An arginine projecting from a helix was the most distinctive residue of the site, lying against both a strand and a helix of the starting binder. It belonged to the target, a phosphotyrosine protein phosphatase I domain-containing protein from Actinomycetes.

The target sequence, which may cover only one domain, was: MLDILYISGTNMGMSRMAEGLTRQASPDVAVLSAGVNVDPGARGVDEDARVACAELGARCDGDPVQLTPSLADKAKVIVVLGDVDISEHVAPELTVVRWDIPDPADHGLGGVDRYRTVRESLRDRIRMLLDELGIGFNS

The starting design was a 64-residue minibinder: MTLKEKAEKLQEIFNEHFKGAETIPKVEYDEEDDIIWIDRNGKGKKAYPSSTSIERVIDEIIYR

The two are predicted to dock like this:
């Protein structure tokens, strides 16, 4: 049903960017994102991440989504961003790929520049993934 | 707006915009996972979270 499900911790940054960039890159992809530990009161997305995506015309609208087993079971490919434990929600037979995307915040970079760096790393990985899946994309 | 109401509104917009076309995108919804599905007739299905704006969906389905 879903081609790709991106998973991160809170679904407020990196996975939201990945979803928006993927959706922009391919008109034919079914993509969503979710977090393993979504704060129940959280709304929207990290503003700096949203701005970094918007610079390329990618949208990160909406609110964070809590990962559940039902949602995970709908995905052909699950992409885990960062070091998060998905074992409570993702059955072991599901197809999981882990991306180690460098986060410049680990070295003190913040704001939109942090997310511009993350954005470029994500774009490279997304292009390769869509190509592997045989899904057409616009660069 | 509820998931169902949003899906119904999107379908109304597509029915009017694509009136007379060979195919009209079909809007479905999944209340369990809060997903809006848009079947683009032979182009696969697009997925949107229930919190997506109607404006975003219109822009991406109609104008992109």
């Amino acid at each position: 049903m879903l081609d790709i499900l991106y998973i991160s911790g809170t679904n407020m940054g990196m996975s939201r960017m990945a979803e928006g960039l993927t959706r922009q890159a391919s008109p034919d992809v079914a993509v969503l994102s979710a977090g393993v530990n979504v704060d129940p009161g959280a709304r929207g997305v990290d503003e700096d991440a949203r701005v970094a995506c918007a610079e390329l015309g990618a949208r990160c609208d909406g609110d964070p989504v809590q990962l559940t087993p039902s949602l995970a079971d709908k995905a052909k490919v699950i992409v885990v961003l960062g070091d998060v434990d998905i074992s409570e929600h993702v059955a072991p037979e599901l197809t999981v790929v882990r991306w180690d995307i460098p986060d410049p915040a680990d070295h003190g970079l913040g704001g939109v520049d942090r997310y511009r760096t993350v954005r470029e790393s994500l774009r490279d990985r997304i292009r390769m993934l869509l190509d592997e899946l045989g899904i057409g994309f616009n660069s | 707006m509820t998931l169902k109401e949003k899906a119904e509104k999107l379908q109304e917009i597509f029915n009017e915009h694509f009136k007379g076309a060979e195919t009209i995108p079909k809007v479905e919804y999944d209340e369990e996972d809060d997903i809006i599905w848009i079947d683009r007739n032979g182009k696969g299905k697009k997925a949107y979270p229930s919190s997506t704006s109607i404006e975003r969906v219109i822009d991406e389905i109609i104008y992109r």

Besides that arginine, Arg23, the target presented a loop carrying Pro27 and Asp28, another running from Arg59 to Asp63, a nonpolar surface at Met1, Leu2 and Leu32, and the helical residues Ser70, Leu71 and Lys74. All structures and outcomes described here were model predictions, and experiments might show otherwise. Each variant was made from, and compared with, the best design at that point, called the parent.

The first mutation, R40Y, replaced a binder loop arginine that hydrogen-bonded to the backbone of target Pro27 and formed a salt bridge with Asp28. The variant was predicted to be a weaker binder than the parent. Tyr40 found no lasting partner on the target, probably because a neutral, rigid ring could not reproduce the charge and reach of arginine.

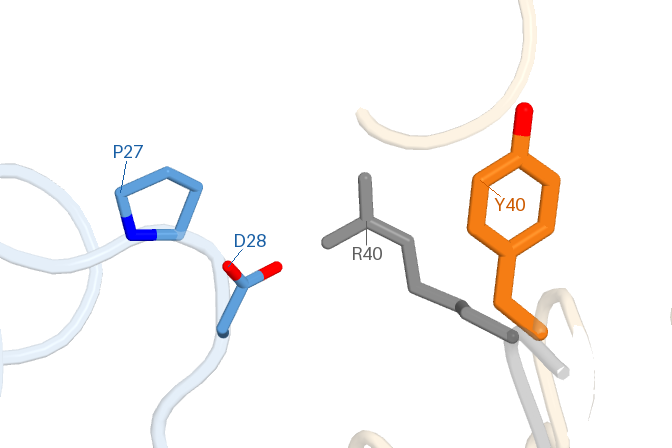
R40Y is shown beside target Pro27 and Asp28, with the old side chain in gray, the new one in orange and target residues in blue. Dashes in these pictures mark polar contacts in a single prediction; the text follows the consensus of the predictions, so the two can differ.

K45F changed a lysine on the binder's third strand that only grazed target Ala30. The essential prediction was that it weakened the interaction. Phe45 merely brushed target Val29 and Ala30, and contacts gained elsewhere did not compensate. The contacts offered no clear explanation, although a ring with so little to cover may have been left exposed.

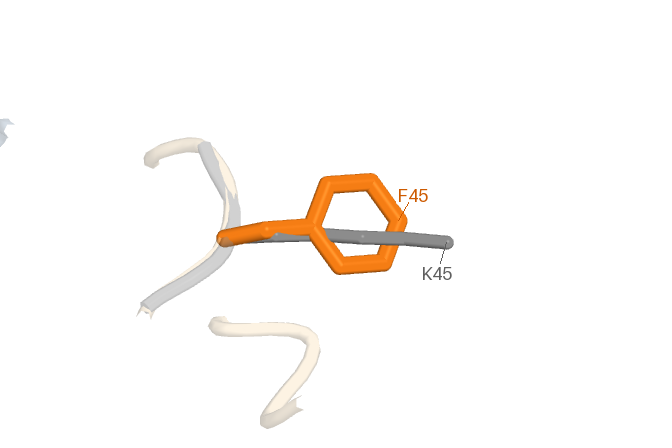
K45F is shown with no target residue near enough to be drawn.

R40M put a flexible, uncharged chain in place of the arginine that held target Pro27 and Asp28. Given this mutation, the model expected diminished binding. Met40, like tyrosine, kept neither interaction. Length and flexibility therefore seemed insufficient, and this acidic loop probably called for a positively charged hydrogen-bond donor.

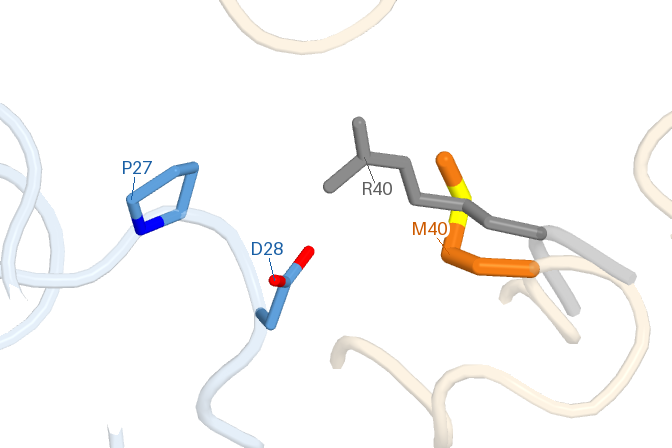
R40M is shown with target Pro27 and Asp28.

S51N enlarged a binder loop serine that rested against target Gly62 and Asp63 and hydrogen-bonded to the Asp63 backbone. The computed outcome was a greatly destabilized complex. Asn51 still lay against Gly62 but had lost its hold on Asp63, suggesting that the larger amide fitted poorly so close to the target's main chain.

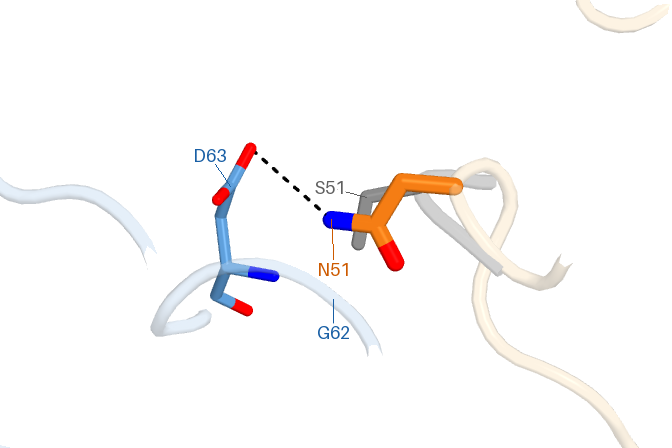
S51N is shown with target Gly62 and Asp63.

R56A shortened an arginine on the binder's second helix. That residue had lain against target Arg23, Arg59 and Asp61 and hydrogen-bonded to the Arg59 backbone, with its positive charge close to that of Arg23. On balance, predicted binding was unaffected, and the parent was retained. Ala56 touched only Arg59, while binder Glu60 came against Arg23. Relief of charge repulsion may have offset the lost contacts.

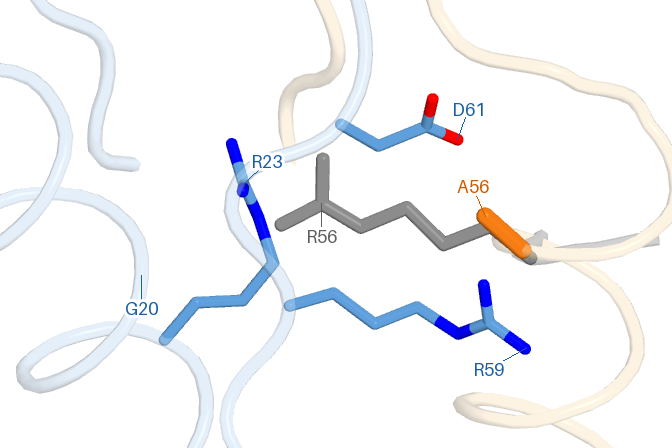
R56A is shown among target Gly20, Arg23, Arg59 and Asp61.

S51A removed the hydroxyl from the serine that engaged target Gly62 and Asp63. The prediction read as a probable loss in affinity. Ala51 made no persistent contact with the target. Small size alone was apparently not enough, and the hydrogen bond may have been what held the two loops together here.

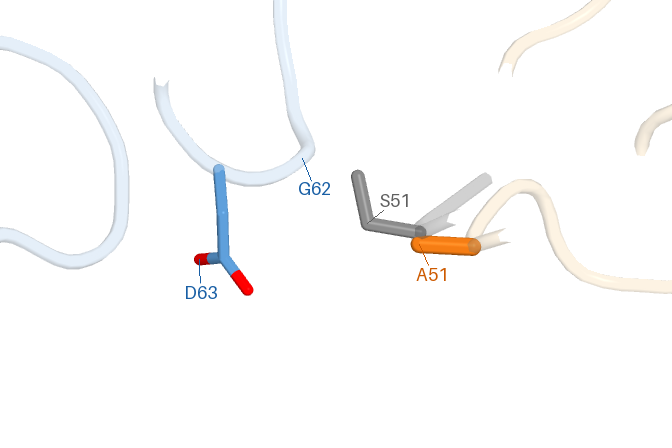
S51A is shown beside target Gly62 and Asp63.

R56F exchanged the arginine lying across target Arg23, Arg59 and Asp61 for an aromatic residue. This variant was predicted to be a stronger binder, and it became the parent. Phe56 packed against the same target residues, while binder Ser53 gained hydrogen bonds to target Asp61 and binder Arg64 settled against target Pro27. The ring probably supplied the surface that alanine lacked without the repulsion that arginine brought, and aromatic faces generally pack well against arginine side chains.

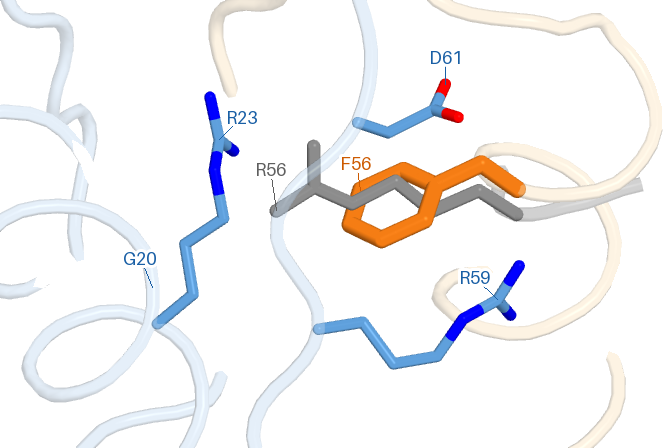
R56F is shown among target Gly20, Arg23, Arg59 and Asp61.

F56E placed an acid where the ring met target Arg23, Arg59 and Asp61. The main point was that it weakened the modelled interaction. Glu56 packed only against Arg59 and sat near the negative charge of Asp61, which lost its hydrogen bonds to binder Ser53. Because this patch carried both charges, a side chain of either sign seemed liable to meet repulsion.

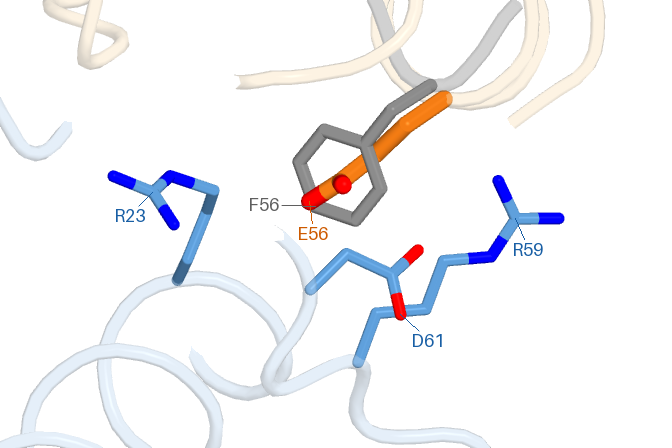
F56E is shown with target Arg23, Arg59 and Asp61.

D59P replaced an aspartate in the binder's second helix that formed a salt bridge with target Arg59. With this mutation, binding was expected to be essentially unaltered, and the parent stayed. Pro59 had no stable target contact, but binder Thr52 gained a hydrogen bond to target Asp61. Either the salt bridge contributed little or the new bond made up for it.

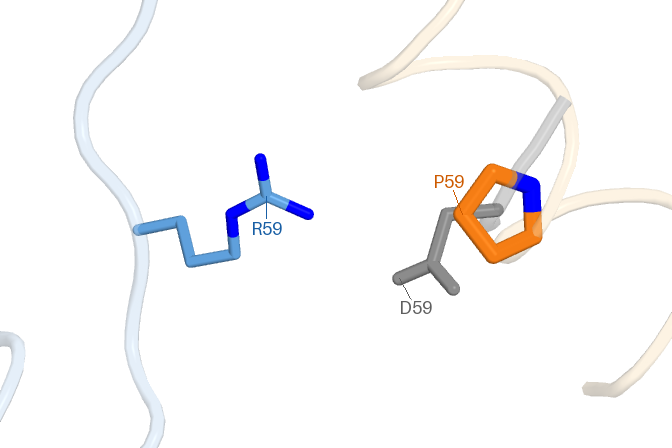
D59P in the binder is shown with target Arg59.

E32I altered a binder loop glutamate that touched and hydrogen-bonded to target Ser70. The predicted outcome was a more stable complex, and the mutation was carried forward. Ile32 only skimmed Ser70 and no new contact appeared, so the contacts did not account for the gain.

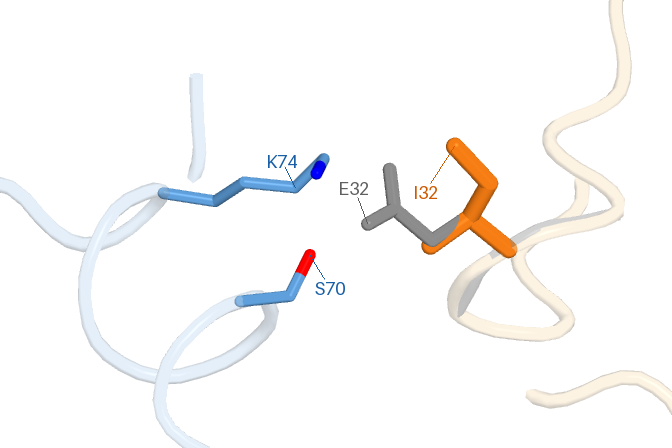
E32I is shown near target Ser70 and Lys74.

K46R changed a lysine on the binder's third strand that hydrogen-bonded to the backbone of target Pro27. In sum, computed binding was about the same, and the mutation was not kept. Arg46 bonded to the backbones of target Arg23 and Ser26 and packed against Arg23 and Pro27. However, binder Arg40 lost its salt bridge to Asp28 and binder Phe56 lost contact with Arg23, so gains and losses may have cancelled.

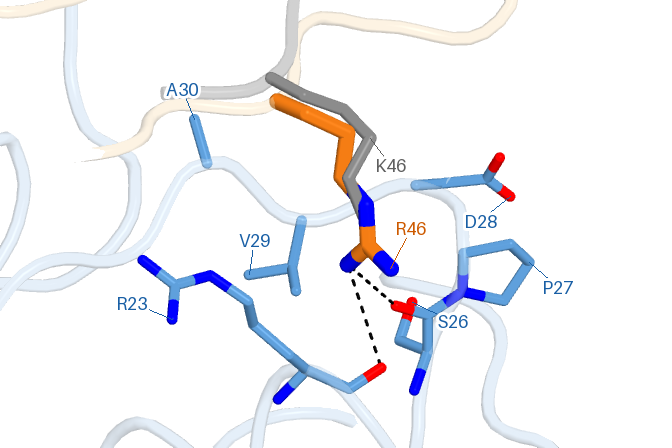
K46R is shown with target Arg23 and the loop from Ser26 to Ala30.

The next variant combined I36L, K46R and T52V. In the binder, Ile36 on the second strand had no regular target contact, Lys46 bonded to target Pro27, and loop residue Thr52 lightly touched target Asp61 and Gly62. The prediction suggested no real difference in affinity, leaving the parent in place. Leu36 remained out of contact, Arg46 both bonded to and packed against Pro27, and Val52 leaned on Asp61. Binder Glu60 gained a salt bridge with target Arg59, while Phe56 again parted from target Arg23. These changes may have balanced, but their separate effects were unresolved.

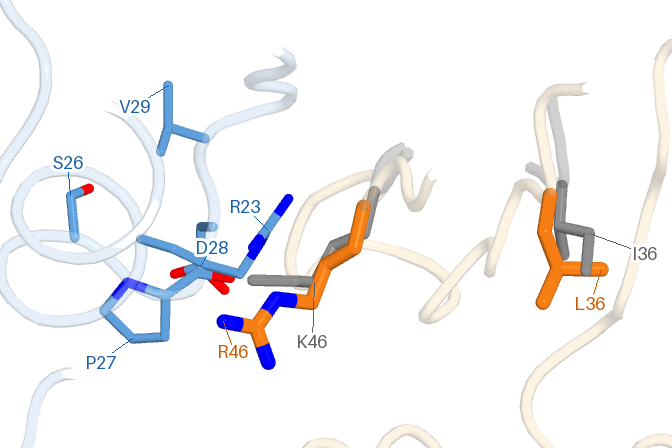
K46R and I36L are shown with target Arg23 and Ser26 to Val29.

D33A, K43Y and R64V changed three binder loop residues together. Asp33 had packed against target Ser70, Leu71 and Lys74, hydrogen-bonding to Ser70 and the Leu71 backbone and pairing with the charge of Lys74. Lys43 had just reached target Asp28, and Arg64 had bonded to the backbones of target Arg23 and Gln24. The variant was a weaker predicted binder than the parent. Ala33 retained only packing against Ser70 and Lys74, Tyr43 stayed marginal, and Val64 disengaged. The lost polar interactions probably outweighed new packing of binder Ile35 against Leu71 and Lys74, although no single mutation could be blamed.

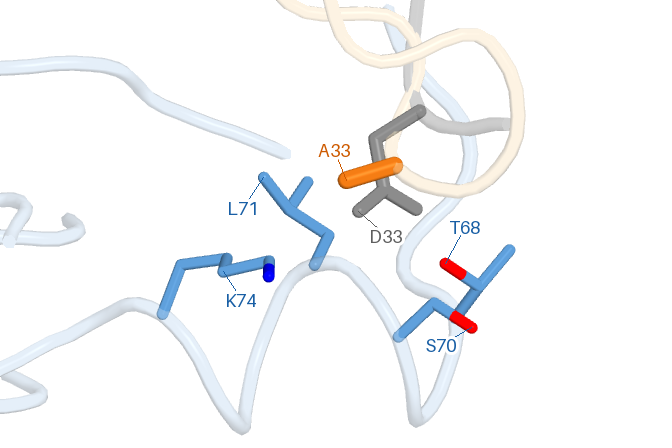
D33A is shown with target Thr68, Ser70, Leu71 and Lys74.

S53N, F56R and E60P fell in and just before the binder's second helix. Ser53 had hydrogen-bonded to target Asp61, Phe56 had covered target Arg23, Arg59 and Asp61, and Glu60 had formed a salt bridge with Arg23. The central finding was a greatly weakened interaction in the model. Asn53 kept only the backbone hydrogen bond, neither Arg56 nor Pro60 engaged Arg23, and binder Arg40 released target Pro27 and Asp28. Losing the ring and the acid beside Arg23, perhaps with distortion of the helix by proline, may have shifted the binder, but the contributions could not be separated.

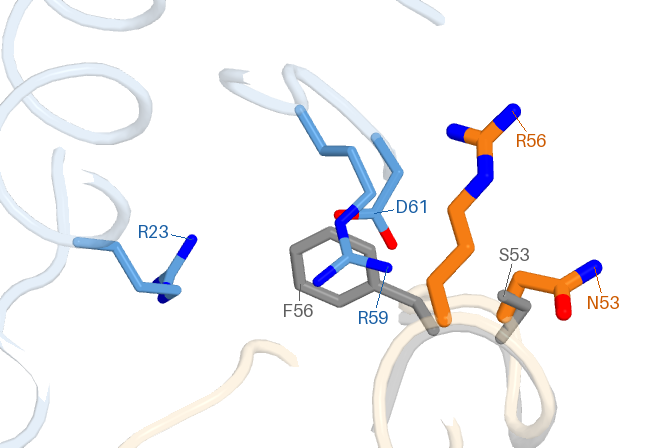
F56R and S53N are shown with target Arg23, Arg59 and Asp61.

L3P, I32E and I54V were introduced together. Leu3 and Ile54, in the binder's first and second helices, had no sustained target contact, and Ile32 sat at the edge of target Ser70. Given these mutations, the model expected improved binding, and the variant became the parent. The restored Glu32 hydrogen-bonded to Ser70 and formed a salt bridge with target Lys74. Pro3 and Val54 stayed off the interface, and binder Pro49 lost contact with target Leu32. The salt bridge may have helped, but removing this glutamate had earlier been favorable, so the gain could be assigned only to the combination.

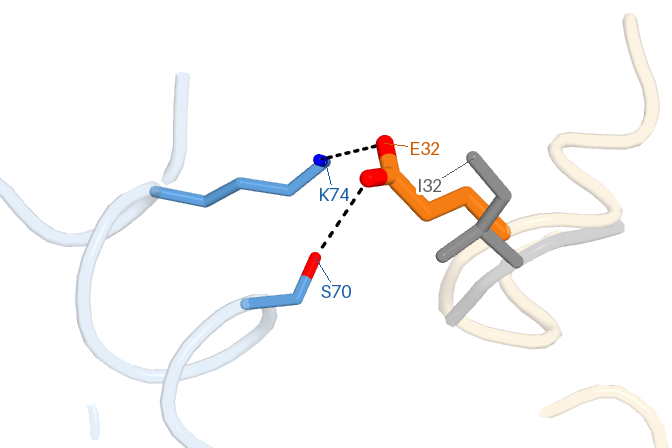
I32E is shown near target Ser70 and Lys74.

S51N was then made in this parent, where the serine still lay against target Gly62 and Asp63 and bonded to the Asp63 backbone. The computed outcome was a less stable complex, and serine was retained. This time Asn51 preserved those contacts, although binder Asp33 no longer packed against target Leu71. The local contacts did not explain the loss, but asparagine had been disfavored in both backgrounds, consistent with a preference for the smaller serine.

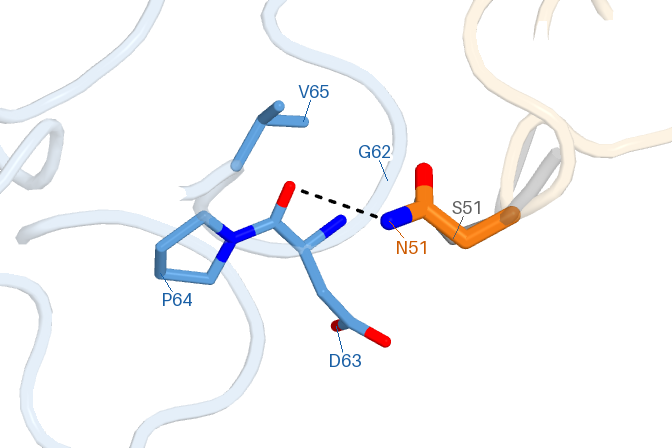
S51N is shown with target Gly62, Asp63, Pro64 and Val65.

The best design overall carried L3P, I54V and R56F, with position 32 returned to glutamate. It was predicted to bind far better than the starting design, and its interface was modelled with confidence.

Its sequence was: MTPKEKAEKLQEIFNEHFKGAETIPKVEYDEEDDIIWIDRNGKGKKAYPSSTSVEFVIDEIIYR

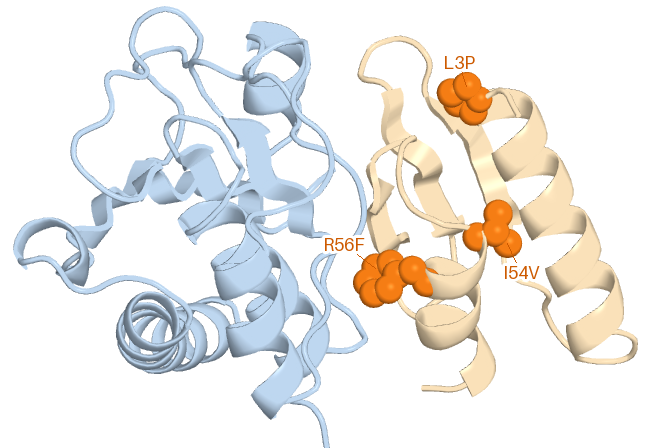
The whole final complex is shown with the target in pale blue, the binder in pale orange and side chains that differ from the start as orange spheres.

Against this target, the predictions favored a neutral aromatic side chain at binder position 56, spanning target Arg23, Arg59 and Asp61. They also favored serine at 51, bonded to the backbone of target Asp63, and arginine at 40, engaging target Pro27 and Asp28. Combined mutations gave less direct support for aspartate at 33 facing target Ser70 and Lys74, serine at 53 beside target Asp61, and glutamate at 60 and arginine at 64 near target Arg23. Binder Ile35 and Trp37 covered the target's nonpolar surface but were never varied. Positions 46 and 59 tolerated the substitutions tried, and the preference at 32 remained ambiguous. The predictions argued against a charge of either sign at 56, uncharged replacements at 40, alanine or asparagine at 51, and an aromatic ring at 45, where the target offered little to pack against.